Side-chain changes in a minibinder against a bacterial deaminase-reductase domain protein

The target is a bacterial bifunctional deaminase-reductase C-terminal domain-containing protein: MSEKRKLLFYGAMSIDGYLAREDHRLDWLIGTEGEEETSYDTFYASVDTLIMGRNTYEQVLQLSPDGFPYEGKTCYIMSRTLQDSLEGTHIIREDVLSFVKKLKNETGRNIWIVGGGGLLQSFIKERLVDELFLQIVPVIIGRGIPLFSPADLESRFSLQEVNQYKQIAEMHFILKEEDH

The starting binder has 64 residues: RNPYALYFALLFWFMALHIISKYKKEAEKTGDPEVVKEASKEAREEIRALFDEFLEEAKEEDEQ

Backbone model:
Amino acid sequence: MSEKRKLLFYGAMSIDGYLAREDHRLDWLIGTEGEEETSYDTFYASVDTLIMGRNTYEQVLQLSPDGFPYEGKTCYIMSRTLQDSLEGTHIIREDVLSFVKKLKNETGRNIWIVGGGGLLQSFIKERLVDELFLQIVPVIIGRGIPLFSPADLESRFSLQEVNQYKQIAEMHFILKEEDH
Amino acid sequence: RNPYALYFALLFWFMALHIISKYKKEAEKTGDPEVVKEASKEAREEIRALFDEFLEEAKEEDEQ
């Protein structure tokens, strides 16, 4: 029996809530003891569908000279301008929020927005993000690209699990039912 | 602010975790614990090289 699909967010941050330095460097994050032991493999196995923008798609190609790294997954590329893409990927020309709402009403495994960070607050506002996997590394960097920008927004989650992978604390949150 | 700034940071971390997973899986096929131990070092070297090249190209485009 198939279940309705969930939209998953998977990310890391410093103690003080940043994803990257202002110049997008991840020097403080890459090489953290435990990065090879995280839940990534289990998370990745749980999704059958990836959604990415054209820029993400092109960046993935540049960073993967040995071929598209997400073989075996259905990949949707949200673009009104891209003409062609690799076999096994699909170009979607409709609005990403509308498309995601449609996918979540279908049966299948979980959906992962690859690199969709610029829209995270919009996804949260629309209550589209069902689960959050947040990895905290033991660094304060003081400034940078925040995971959560200030907004007039409140959303409540239930804490399901906390795991320690050497120097990485990973928290798994599930969206609470709306009670207003 | 640039609405894609959060986007690029998340992409880099995801690609890093994926590369680490790839190296670990290949190393595990050998059955040699020393190869498995070295796999994460090799993955980090590839990640840094790729991301440094990508970030350097982005700076050159902005200067033009």
């Amino acid at each position: 029996m198939s279940e309705k699909r969930k939209l998953l967010f998977y990310g890391a941050m410093s103690i003080d809530g940043y994803l990257a330095r202002e110049d997008h460097r991840l020097d403080w994050l890459i090489g953290t003891e435990g990065e090879e032991e995280t839940s990534y493999d289990t998370f990745y196995a749980s999704v059958d569908t990836l959604i990415m923008g054209r820029n993400t798609y092109e960046q993935v190609l540049q960073l993967s000279p040995d071929g598209f790294p997400y073989e075996g997954k259905t990949c949707y590329i949200m673009s009104r301008t891209l003409q062609d893409s690799l076999e096994g990927t699909h170009i979607i020309r409709e609005d990403v929020l509308s498309f995601v709402k449609k996918l979540k009403n279908e049966t299948g495994r979980n959906i992962w927005i690859v690199g969709g960070g610029g829209l995270l607050q919009s996804f949260i506002k629309e209550r589209l993000v069902d689960e959050l996997f947040l990895q905290i590394v033991p660094v304060i960097i003081g400034r940078g690209i925040p995971l959560f920008s200030p907004a007039d927004l409140e959303s409540r989650f239930s804490l399901q699990e906390v795991n320690q992978y050497k120097q990485i604390a990973e928290m798994h949150f599930i969206l609470k039912e709306e009670d207003h | 602010r640039n609405p894609y700034a959060l986007y690029f940071a998340l992409l880099f971390w995801f690609m890093a975790l994926h590369i680490i997973s790839k190296y670990k899986k290949e190393a595990e096929k050998t059955g040699d614990p020393e190869v498995v131990k070295e796999a994460s070092k090799e993955a980090r070297e590839e990640i840094r090289a790729l991301f440094d090249e990508f970030l350097e190209e982005a700076k050159e485009e902005d200067e033009q």

The site combines target strands bearing F9, A12, L19, W112 and Q135 with helices bearing Y40, D41 and the stretch from N55 to L63. Target loops supply H24, R25, L26, I30 and E35, and a run of glycines, G115 to G117, offers backbone groups for hydrogen bonding. All structures and binding outcomes here are computational estimates, and none has been measured.

Each mutant is built on the current lead, the best design so far. Initially that is the starting binder, whose two helices cannot be placed reliably on the target.

The W13A and R48Q changes are predicted to hurt binding. They remove a large ring from binder helix 1 and a positive charge from helix 2, but without a dependable pose, no particular contact explains the decline.

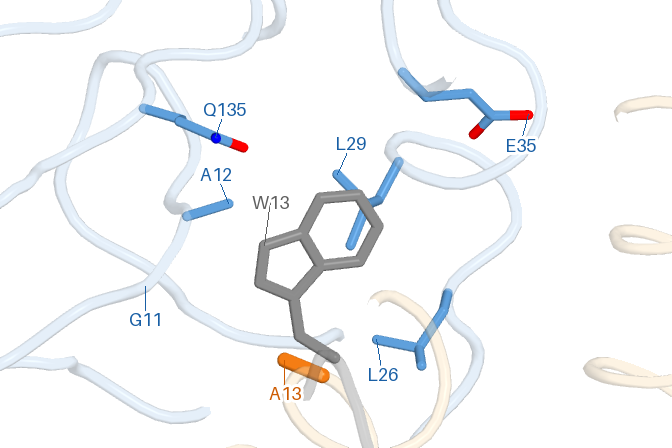
W13A, with the old side chain in gray, the new one in orange and target residues, including A12, L29 and Q135, in blue. In every panel, a dashed line is a polar contact in that particular model; a bond that most other predictions lack is treated as absent in the text.

Binding-wise, the mutant with Y7T and H18K is modelled as impaired. Both changes replace rings on helix 1, although the binder's placement is too uncertain to say what those rings touch.

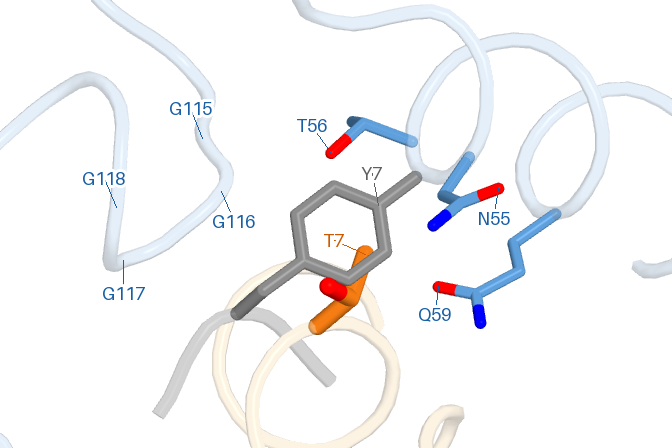
Y7T near target N55, Q59 and G115 to G118.

The binder with Y7T and K24Y is expected to bind less avidly than the current lead. Threonine 7 has now appeared in two poorer mutants, but each carries another helix 1 change and neither docks convincingly.

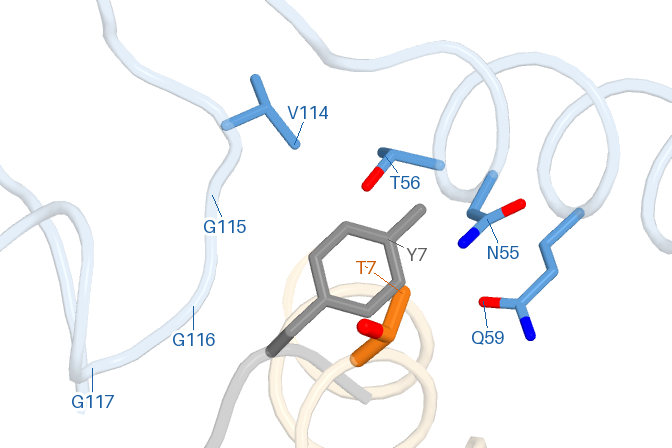
Y7T beside target N55, T56 and V114 to G117.

The mutant with A9S and F54Y is computed to be about as good a binder as the current lead. Each helix gains a hydroxyl group, the pose stays unresolved, and neither change is kept.

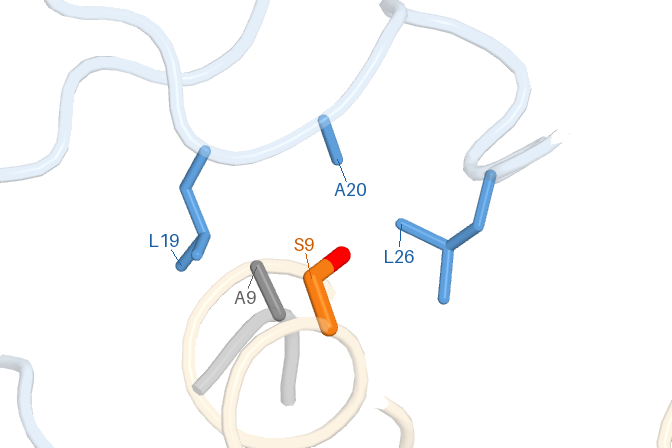
A9S with target L19, A20 and L26.

The K25L and L55Y changes are predicted to be roughly neutral for binding. Removing a charge from helix 1 and adding an aromatic ring to helix 2 leaves the placement in doubt, and the current lead stands.

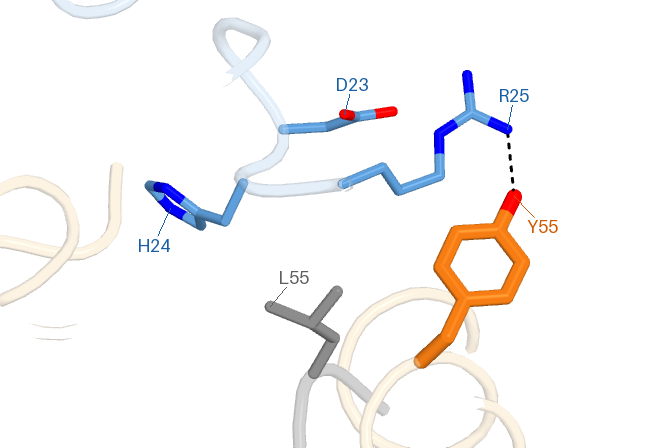
L55Y alongside target D23, H24 and R25.

With W13Y and L17F, modelled binding is impaired. Helix 1 gets a smaller ring at one position and a bulkier side chain a turn later, with no trustworthy contacts to explain the result.

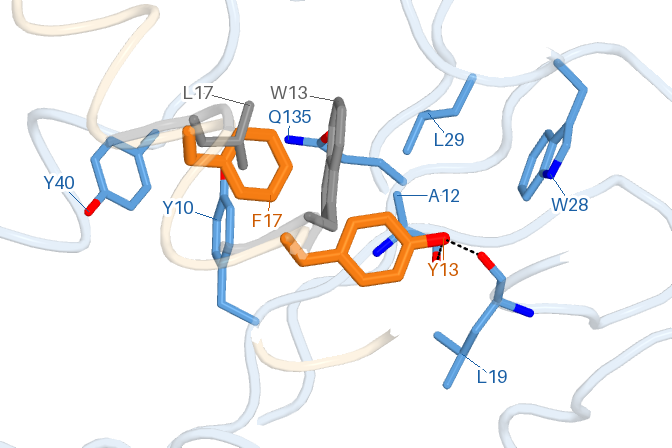
W13Y and L17F among target Y10, A12, L29, Y40 and Q135.

The binder with Y7D and L50K is expected to bind more avidly than the current lead. A defined pose now emerges. On helix 1, D7 lies against target G116 and hydrogen bonds to the backbone of G117, while K50 on helix 2 bonds to the backbone of target L63. A short carboxylate plausibly suits the backbone amides of the glycine run better than tyrosine or threonine, and lysine can donate to a carbonyl. Either change could be responsible, and both are carried forward.

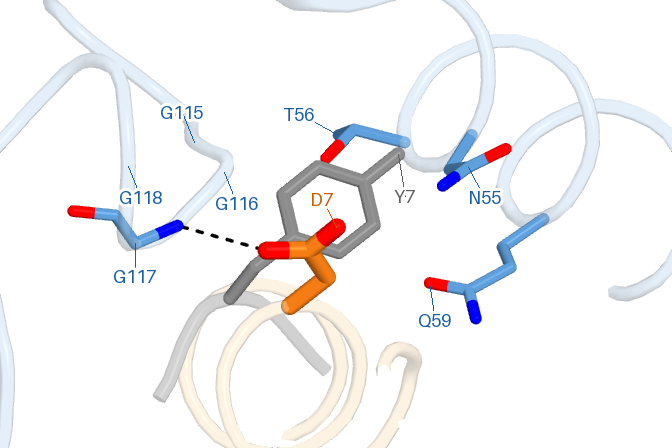
Y7D with target N55, G116 and G117.

The mutant with L6M and F51H is computed to be a better binder than the current lead. On helix 1, M6 keeps leucine's contacts with target L19, G117 and I145 and also reaches L147. On helix 2, H51 rests against target R25 and L26 as phenylalanine did, adding I30 and a hydrogen bond to the L26 backbone. Longer reach and a ring that can hydrogen bond may outweigh losses elsewhere, such as binder W13 parting from target G11 and I30. Both changes are kept.

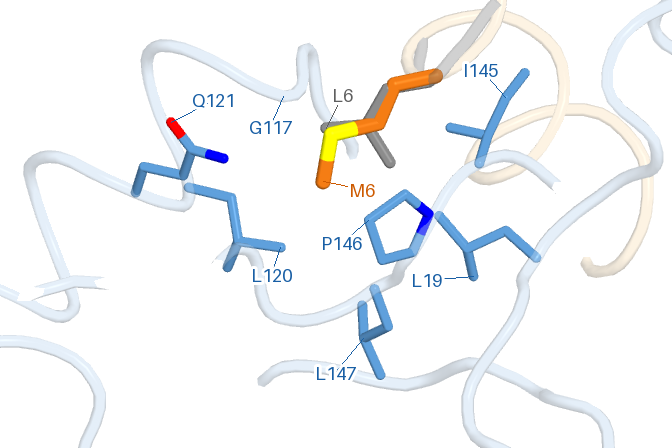
L6M among target L19, G117, I145 and L147.

The L10E and F12I changes, both on helix 1, are predicted to hurt binding. Binder L10 sits among target F9, L19 and L120. Glutamate gives up both leucines and bonds to the backbone of the glycine run, while binder D7 loses its hold on that run and on target N55, suggesting that the two carboxylates compete. The smaller I12 retains target L26 but no longer reaches I30.

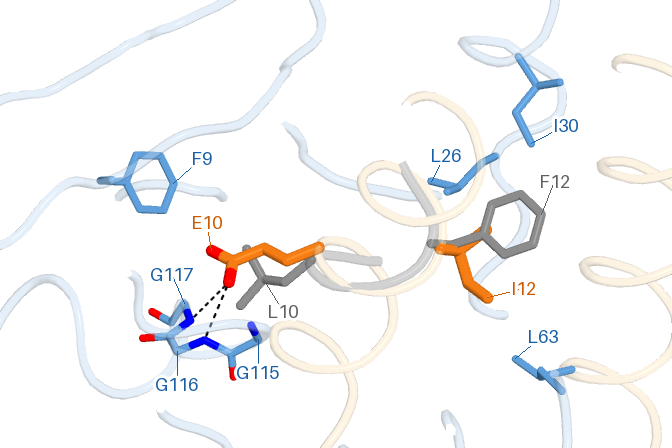
L10E and F12I with target F9, L26, I30 and G115 to G117.

Binding-wise, the mutant with A9Q and L17E is modelled as severely impaired. Q9 keeps alanine's contact with target L19, adding L26 and a bond to the A12 backbone. Further along helix 1, E17 keeps leucine's contact with target Y40 but trades Y10 for a hydrogen bond to T38. The new bonds may not repay the cost of burying polar groups. Binder M6, D7 and L10 also lose their links to target L19, N55 and L120, respectively.

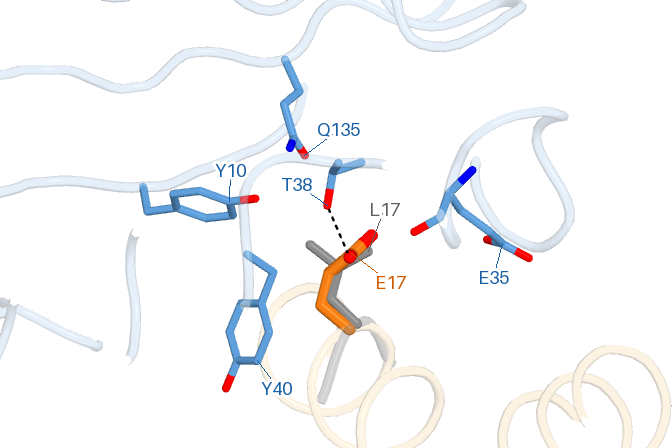
L17E near target Y10, T38 and Y40.

The binder with M6L and F54Q is expected to bind less avidly than the current lead. Returning to leucine forfeits target L147, and on helix 2, Q54 finds no lasting partner where phenylalanine met target H24. The salt bridge from binder K25 to target D41 also disappears. Reduced packing at either changed position could contribute.

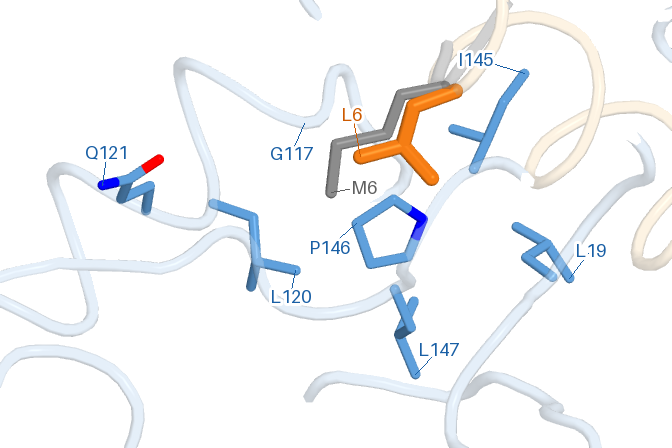
M6L beside target L19, I145 and L147.

The mutant with F12W and K25S is computed to be a worse binder than the current lead. The larger ring at position 12 keeps target L26 but exchanges I30 for L63, and binder H51 loses I30 too. Serine, short and uncharged, cannot replace lysine's salt bridge to target D41. New packing by binder F8 and W13 apparently does not compensate.

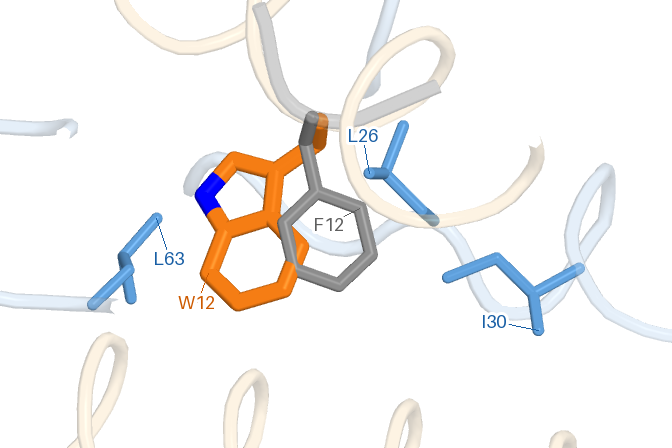
F12W with target L26, I30 and L63.

The W13Y and S21Q changes are predicted to hurt binding badly. Tyrosine preserves tryptophan's contacts with target A12 and L29 and its hydrogen bond to Q135, but loses E35. Two turns along helix 1, S21 touches target Y40 and bonds to D41, whereas the longer glutamine bonds to the E36 backbone and merely rests against D41. Binder A5, M6 and D7 also lose contacts, so the helix may sit less well overall.

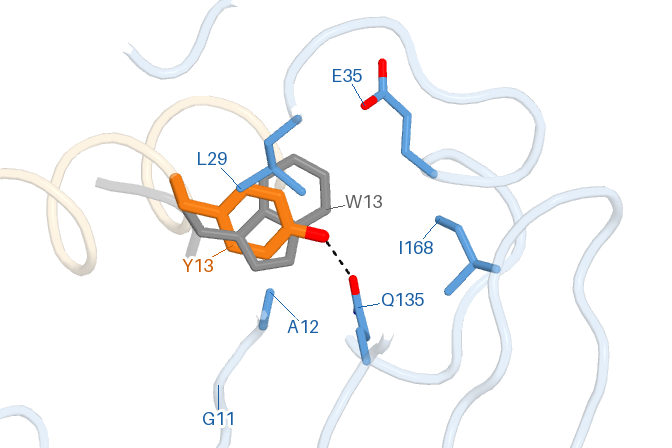
W13Y among target A12, L29, E35 and Q135.

With A5L and F14P, both on helix 1, modelled binding is greatly improved. The local contacts do not explain this: L5 keeps target H24 but loses alanine's contact with I145, and P14 touches only W112, where phenylalanine also met Y40, Y70 and V114. Elsewhere, binder Y4 gains packing and a backbone hydrogen bond with target Q59, and D7 settles against target N55, although binder M6 and L11 shed contacts. Proline usually disturbs a helix, so a bend or the loss of bulk may let this one seat differently. Both changes are carried forward, with their separate effects unknown.

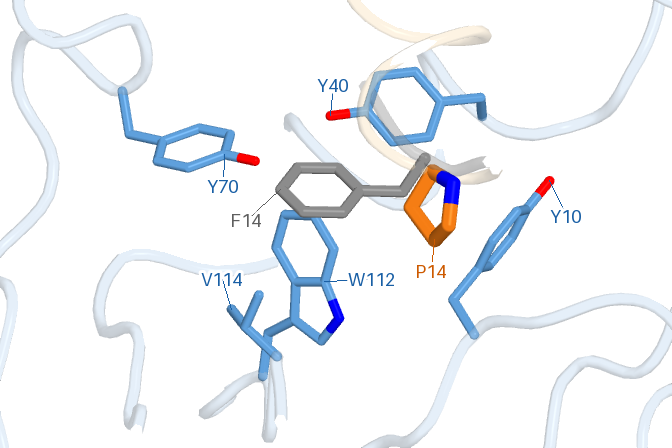
F14P with target Y40, Y70, W112 and V114.

The binder with F8T and K50M is expected to bind far less avidly than the current lead. On helix 1, T8 still hydrogen bonds to target Q59 but lacks phenylalanine's packing against L63. M50 touches L63 but cannot make lysine's bond to its backbone. The bonds from binder Y4 to target Q59 and from D7 to target N55 vanish as well, suggesting a looser fit along this target helix.

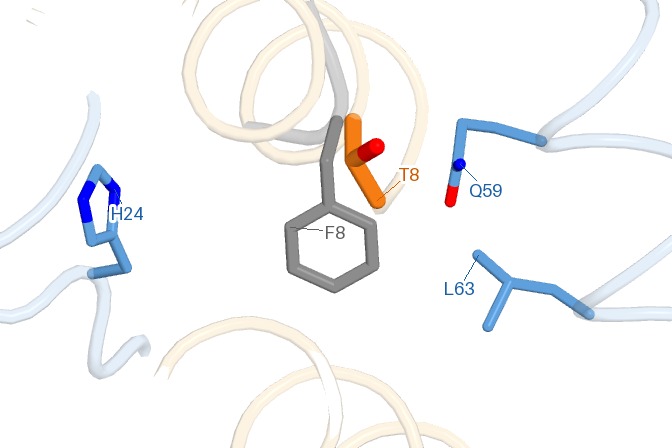
F8T near target H24, Q59 and L63.

The mutant with W13Q and H51E is computed to be a worse binder than the current lead. Q13 bonds to the backbone of target A12 and L19 but gives up tryptophan's contacts with E35 and Q135. E51 keeps the bond to the target L26 backbone and forms a salt bridge with R25, yet loses histidine's packing against L26 and I30. The new polar links seem a poor exchange for the two rings.

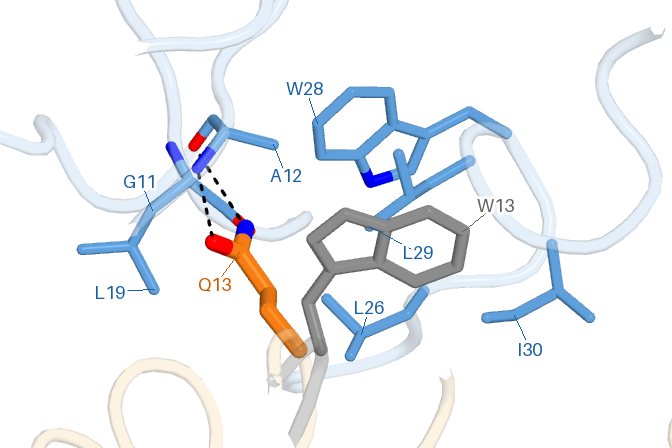
W13Q among target A12, L19, L26 and L29.

The best design overall carries A5L, L6M, Y7D, F14P, L50K and F51H. It has a confidently modelled interface and is predicted to bind far better than the starting binder.

Its sequence is: RNPYLMDFALLFWPMALHIISKYKKEAEKTGDPEVVKEASKEAREEIRAKHDEFLEEAKEEDEQ

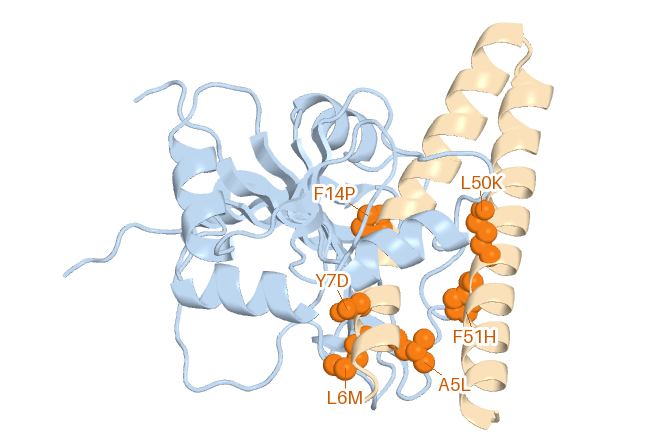
The whole final complex, with the target in pale blue, the binder in pale orange and side chains that differ from the start as orange spheres.

The predictions favor a binder whose helix 1 carries most of the interface, although paired changes make each single-position preference an inference. That helix does best with aspartate at 7 against target N55 and the glycine run, and with hydrophobic side chains nearby: M6 on target I145, F8 on L63, L10 among F9, L19 and L120, and F12 across L26 and I30. Further along, the favored residues are tryptophan at 13, spanning target A12, L29, E35 and Q135, leucine at 17 against Y10 and Y40, and a small hydrogen-bonding serine at 21 for D41. Proline at 14 is favored together with leucine at 5.

On helix 2, the models prefer side chains that can bond to the target backbone, K50 to L63 and H51 to L26, with an aromatic ring kept at 54. They disfavor mutants that put glutamate at 10 or 17, put glutamine in place of the small residues at 9 or 21, or shrink W13, even when new hydrogen bonds form. Every large predicted drop also loses the hydrogen bond from binder D7 to target N55, which makes it a contact worth preserving.